Designing a minibinder against a TlpA family disulfide reductase

The target is a TlpA family protein disulfide reductase from Ignavibacteria, or possibly one domain of it.

Target sequence: MKMSPIYILFINLTFNLCIYAQSDEPFIEGEKLEFEISDLYGNTVTSTDSIFNSKVIYITLWGTWCPPCISEIPTLINIHNKYLNDGLVIAAIAFETDVKAELRHEWLLKFIEEQKINYLVLDGGTPKNFEKVFPSIKNVEGLPVEILISRSGKVKVIRNSYGYSEVWAGRLEQEIKTLLKAKWIQ

Starting binder, 67 residues: MLVEEFKKLPDSEKLFFMAKAYKEDPELAKRYRKFQAENPLGFDAEEYVEAILAFFLDYMKEKKAKQ

The target's site combines helical residues, including Pro67, Pro68, Ile70, Ser71, Pro127 and Phe130, with loops carrying Trp65, Glu141 to Leu143, and Tyr162 to Tyr164. All structures and binding effects here are computed predictions, not laboratory results.

Each mutant is made from, and compared with, the best design so far, called the reference. The first reference is the starting binder, which cannot be placed reliably on the target. Swaps always refer to the binder.

1. What does Q36R do in helix 3? Prediction: It is expected to help. The binder now adopts a defined pose, with Arg36 hydrogen-bonding to the backbone of target Glu141 and Leu143 and resting against Tyr162. Arginine's reach and hydrogen-bond donors probably suit this exposed loop backbone. The mutant becomes the reference.

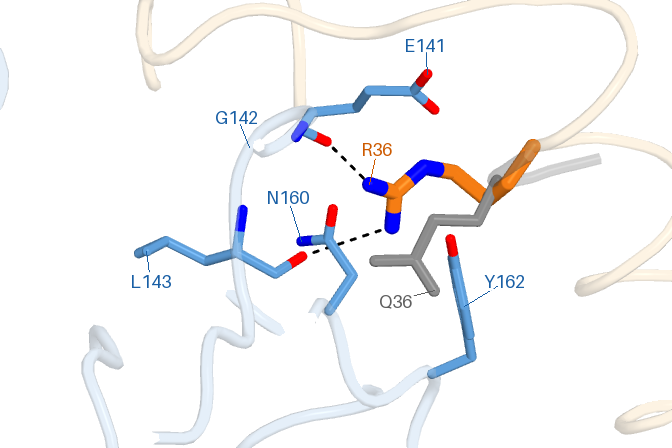
Q36R near target Glu141, Leu143 and Tyr162, with the old binder overlaid on the new pose, the old side chain gray, the new orange and target residues blue. Here and below, any dashes link polar atoms that lie close in one sampled model; only those that persist from model to model count as bonds in the text.

2. How do K23R in helix 2 and A45P in helix 4 fare? Prediction: Predicted affinity rises sharply. Arg23 keeps lysine's contacts with target Pro74 and Tyr164 and adds hydrogen bonds to Thr75 and the Ser71 backbone. Pro45 extends alanine's contact with target Trp65 to Thr97 and Pro127, although binder Val49 leaves Trp65. Either swap could drive the gain, and both are kept.

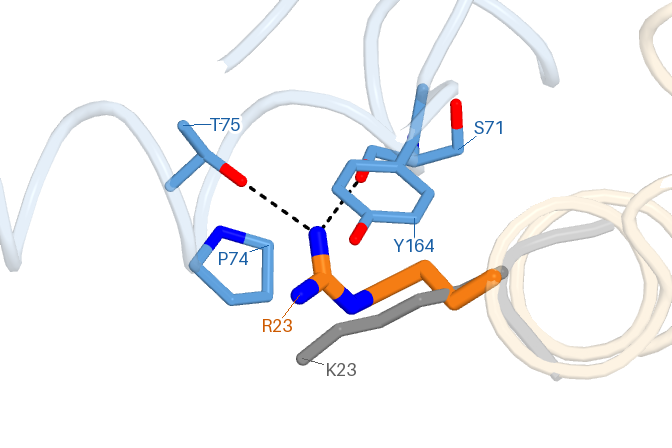
K23R beside target Ser71, Pro74, Thr75 and Tyr164.

3. What follows from L41F and G42Y in the binder's loop? Prediction: The pair outperforms the reference in silico. Phe41 only grazes target Glu141 and Gly142, losing leucine's backbone hydrogen bond to Gly142, and Tyr42 gives up glycine's faint contact there. These changes do not explain the gain, which may be indirect: binder Tyr22 now meets target Tyr162, and binder Tyr48 meets target Pro67. Both swaps carry forward.

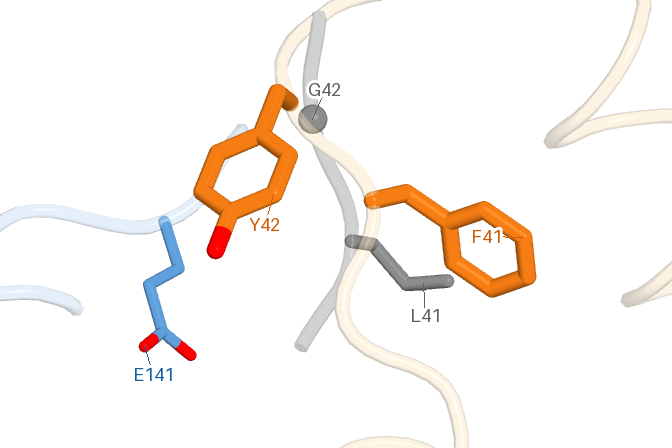
L41F and G42Y with target Glu141.

4. What is the effect of P45K in helix 4? Prediction: It is expected to hurt badly. Pro45 sits against target Trp65, Thr97 and Pro127, whereas lysine finds no lasting partner. The pose shifts, and binder Arg23 loses its bond to target Thr75. A long, charged chain seems ill suited to this largely nonpolar patch.

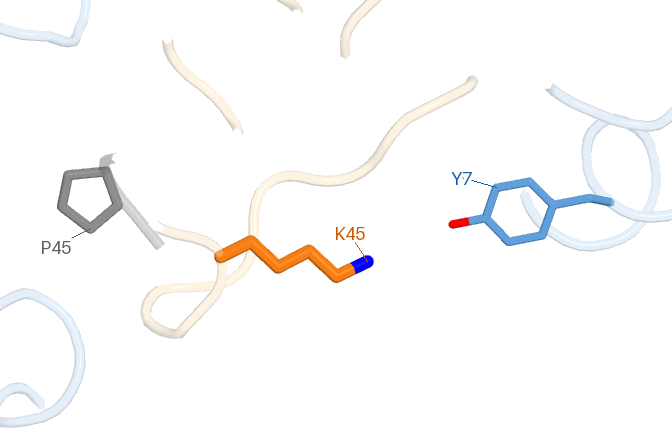
P45K with target Tyr7, the old binder overlaid on the new pose.

5. How does L15Q in helix 2 compare? Prediction: Predicted affinity falls steeply. Leu15 lies against target Trp65 and Pro67, and with glutamine no reliable pose emerges. Covering those rings with a polar amide is probably costly.

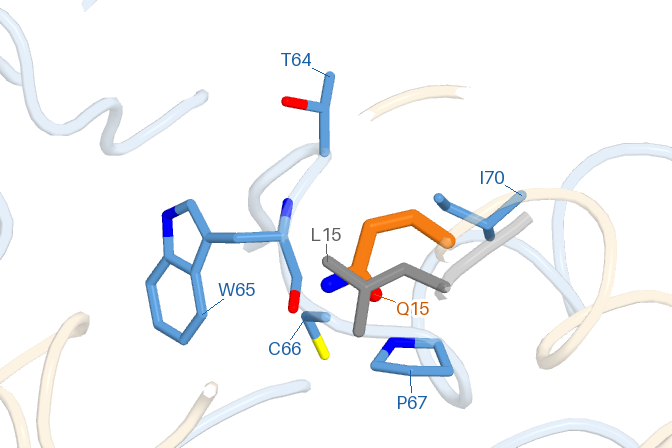
L15Q near target Trp65, Pro67 and Ile70.

6. What about A19S in helix 2 with Y48H in helix 4? Prediction: The pair is predicted to be very damaging. In the reference, Ala19 touches target Pro67 and Ile70, while Tyr48 covers target Trp65, Cys66 and Pro67. The mutant's placement is uncertain. Either swap could weaken the nonpolar cover around Pro67.

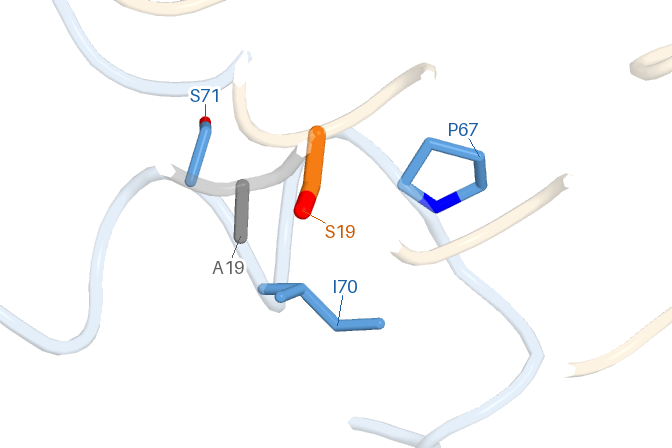
A19S beside target Pro67, Ile70 and Ser71.

7. What happens with A19P and R23V in helix 2? Prediction: The mutant greatly underperforms in silico. It docks differently, with Pro19 moving from target Pro67 and Ile70 to Trp65, Pro127, Phe130 and Leu143. Val23 meets target Pro127 and Lys128, without arginine's hydrogen bonds. Those lost bonds, or a helix distorted by proline, may be responsible.

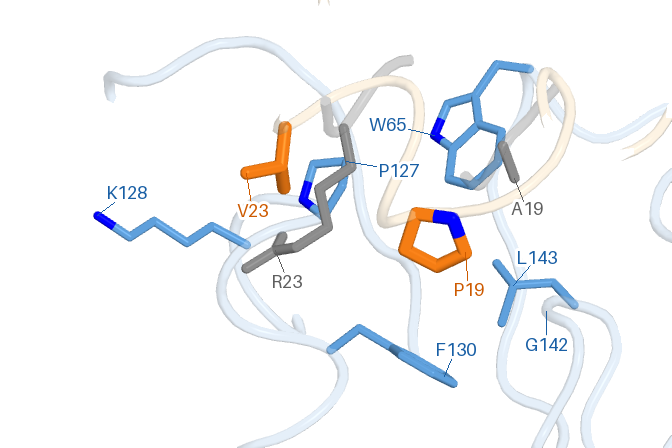
A19P and R23V near target Trp65, Pro127 and Phe130, the old binder overlaid on the new pose.

8. Does F43M in the loop change anything? Prediction: It is expected to reduce affinity strongly. Methionine touches the same target residues as phenylalanine: Pro127, Phe130, Gly142 and Leu143. Elsewhere, binder Tyr22 stops leaning on target Tyr162. The contacts explain little, but a rigid ring plausibly fills this patch better than a flexible chain.

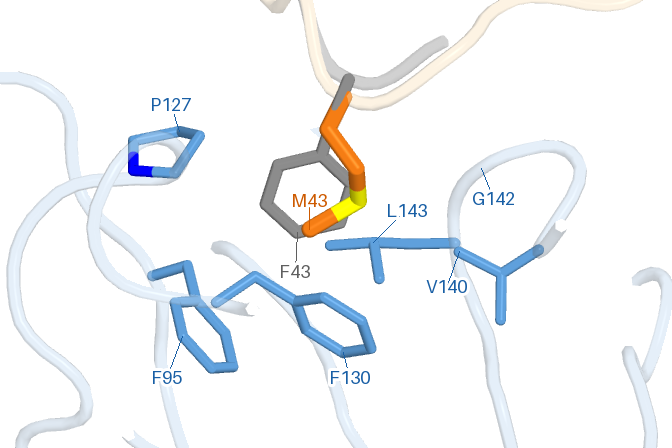
F43M among target Pro127, Phe130, Gly142 and Leu143.

9. How do Y22S in helix 2 and F43Y in the loop perform? Prediction: They are expected to hurt severely. No dependable pose remains. Serine removes a ring that lies against target Pro68, Ser71, Tyr162 and Gly163, while Tyr43 may push a hydroxyl into the nonpolar patch around target Phe130. The two effects cannot be separated.

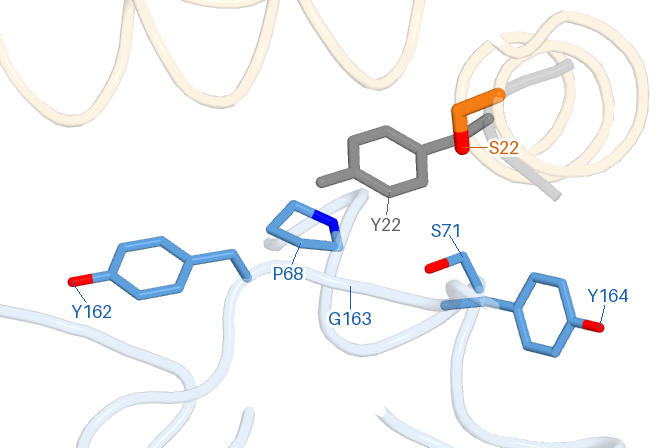
Y22S near target Pro68, Ser71 and Tyr162.

10. What does R33D do in helix 3? Prediction: Predicted affinity drops a long way. Arg33 rests on target Tyr162, and the mutant has no settled placement. Aspartate may be too short to reach that ring, and it also reverses the charge.

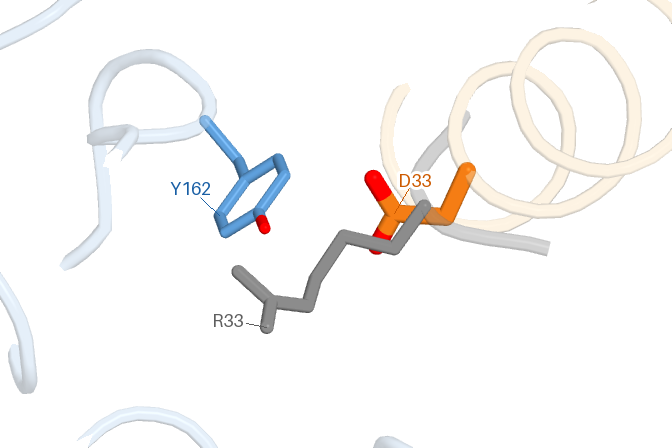
R33D beside target Tyr162.

11. What comes of L15Y in helix 2 with F41I in the loop? Prediction: The mutant underperforms by a wide margin in silico. Tyr15 retains leucine's contacts with target Trp65 and Pro67, and Ile41 turns a glancing contact with target Gly142 into a backbone hydrogen bond. However, binder Tyr48 loses target Pro67. Crowding by the larger Tyr15 is possible, but the contacts give no clear cause.

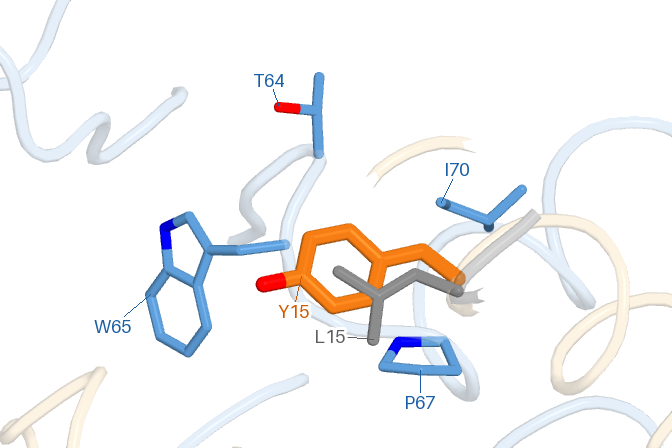
L15Y near target Trp65, Pro67 and Ile70.

12. How do L15M and A19G in helix 2 compare? Prediction: Together they are predicted to be highly damaging. Met15 still reaches target Trp65 and Pro67, but Gly19 only skims the target's Pro67 and Ile70, where alanine nestles. Binder Phe16 also loses target Ile70. Glycine may leave a gap and loosen the helix, though methionine could contribute.

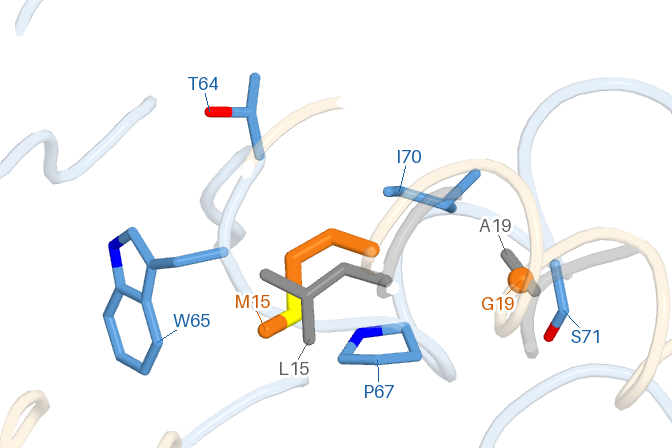
L15M and A19G beside target Trp65, Pro67 and Ile70.

13. What is the effect of S12R and Y22M in helix 2? Prediction: They are expected to enhance affinity. Arg12 reaches target Trp107, where serine has no stable contact. Met22 gives up tyrosine's backbone bond to target Tyr162 and settles on Pro67 and Pro68, while binder Tyr32 picks up Tyr162. Arginine against an aromatic ring and methionine against prolines are both plausible gains. This mutant becomes the reference.

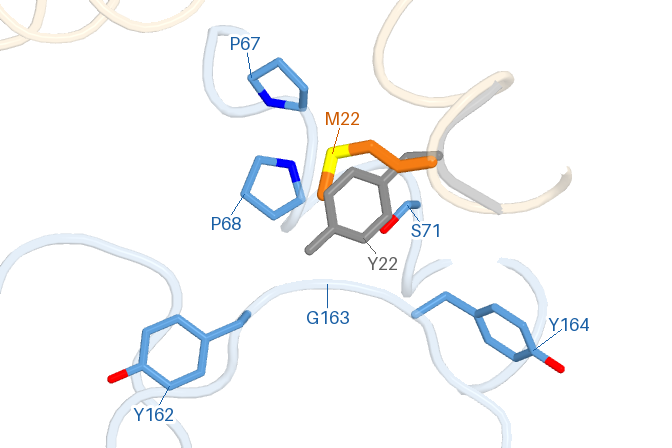
Y22M near target Pro67, Pro68 and Tyr162.

14. What about R23H in helix 2 with Y32M in helix 3? Prediction: Predicted affinity falls sharply. His23 keeps the bond to the target's Ser71 backbone but loses the one to Thr75, perhaps through shorter reach. Met32 trades tyrosine's contacts with target Pro68 and Tyr162 for a faint one with Pro67. Either loss could matter.

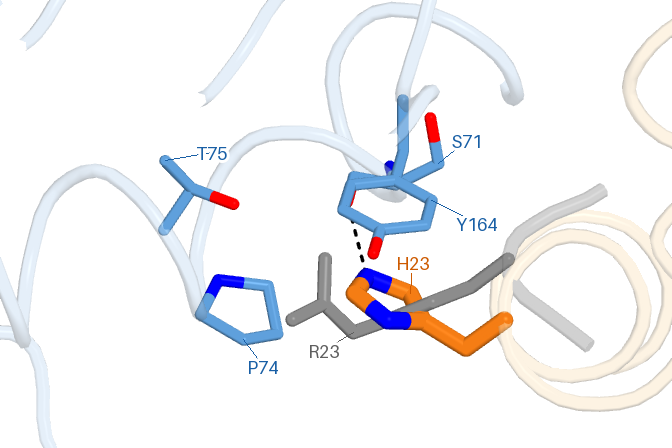
R23H beside target Ser71, Pro74, Thr75 and Tyr164.

15. How do P40A in the loop and P45L in helix 4 fare? Prediction: They are expected to hurt greatly. Ala40 loses a marginal contact with target Glu141, and Leu45 keeps target Trp65 and Thr97 but misses Pro127. Binder Arg36 exchanges its bond to target Glu141 for one to Ser161. One or both binder prolines may hold this region in shape.

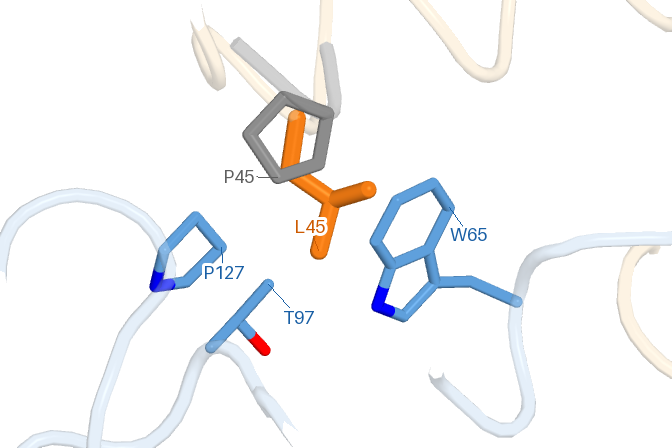
P45L near target Trp65, Thr97 and Pro127.

16. What happens with R36E in helix 3 and P45S in helix 4? Prediction: The pair underperforms heavily in silico. Glu36 bonds to the backbone of target Leu143 but no longer to Glu141, whose negative charge may repel it. Ser45 retains only a trace of proline's contacts, at target Thr97. Both swaps could contribute.

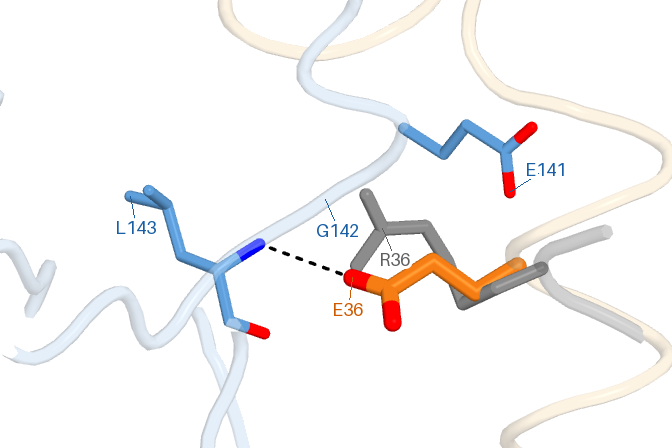
R36E near target Glu141, Gly142 and Leu143, the old binder overlaid on the new pose.

17. What follows from L15Q and R23L in helix 2? Prediction: They are expected to reduce affinity drastically. The binder cannot be placed with confidence. Gln15 brings polarity to the position facing target Trp65 and Pro67, and Leu23 cannot replace arginine's bonds to target Ser71 and Thr75. Since L15Q alone already unsettles the pose, the cost of R23L is unclear.

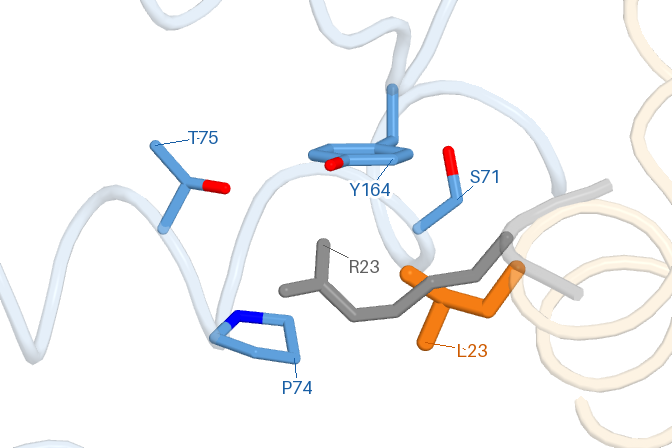
R23L beside target Ser71, Pro74, Thr75 and Tyr164.

18. How do A19M in helix 2 and F43Y in the loop perform? Prediction: They are predicted to be severely damaging. No convincing pose is found. Methionine may be too large for alanine's space against target Pro67 and Ile70, and tyrosine's hydroxyl may fit poorly near target Phe130 and Leu143. Neither swap is tested alone.

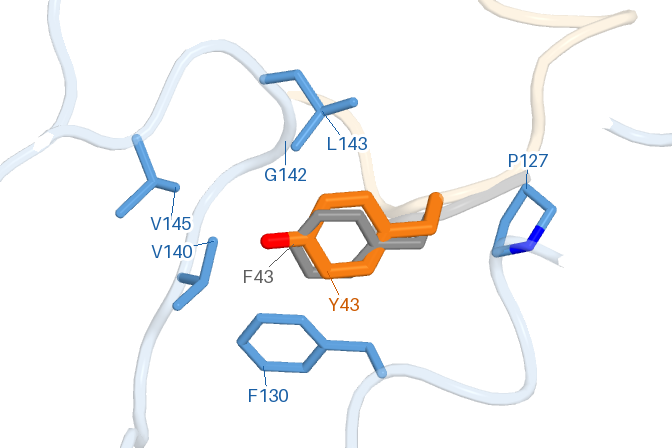
F43Y among target Pro127, Phe130, Gly142 and Leu143.

The best design overall is mutant 13, which carries S12R, Y22M, K23R, Q36R, L41F, G42Y and A45P. It far outperforms the start in silico, and its interface is predicted with confidence.

Final binder: MLVEEFKKLPDREKLFFMAKAMREDPELAKRYRKFRAENPFYFDPEEYVEAILAFFLDYMKEKKAKQ

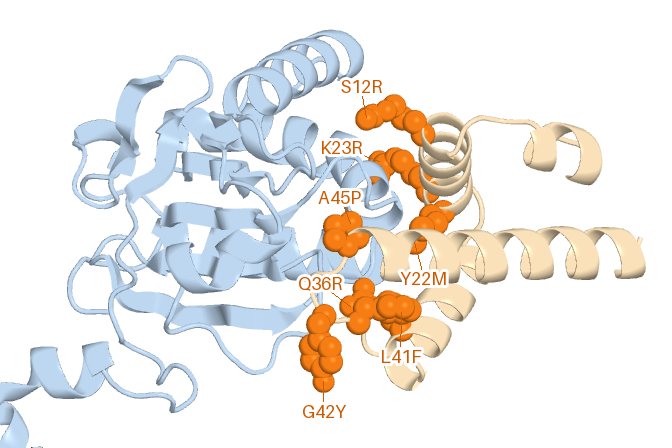
The final complex, with the target pale blue, the binder pale orange and side chains that differ from the start as orange spheres.

The predictions favor a binder that covers the target's Trp65, Pro67, Pro68 and Ile70 with nonpolar side chains: leucine at 15, a small alanine at 19, methionine at 22 and tyrosine at 48, supported by Phe16, Met18 and Ile52. Around target Pro127, they favor phenylalanine at binder position 43 and a compact proline at 45.

They also favor long hydrogen-bond donors, with binder Arg36 reaching the target's Glu141 and Leu143 backbone and binder Arg23 reaching target Ser71 and Thr75. Binder Tyr32 and Arg33 lie against target Tyr162, and binder Arg12 against target Trp107.

Single swaps give the clearest warnings, against a polar residue at 15, an acid at 33, a flexible chain at 43 and lysine at 45. Paired swaps suggest, less firmly, avoiding any change of size at 19, shorter residues at 23 or 36, and an added hydroxyl at 43.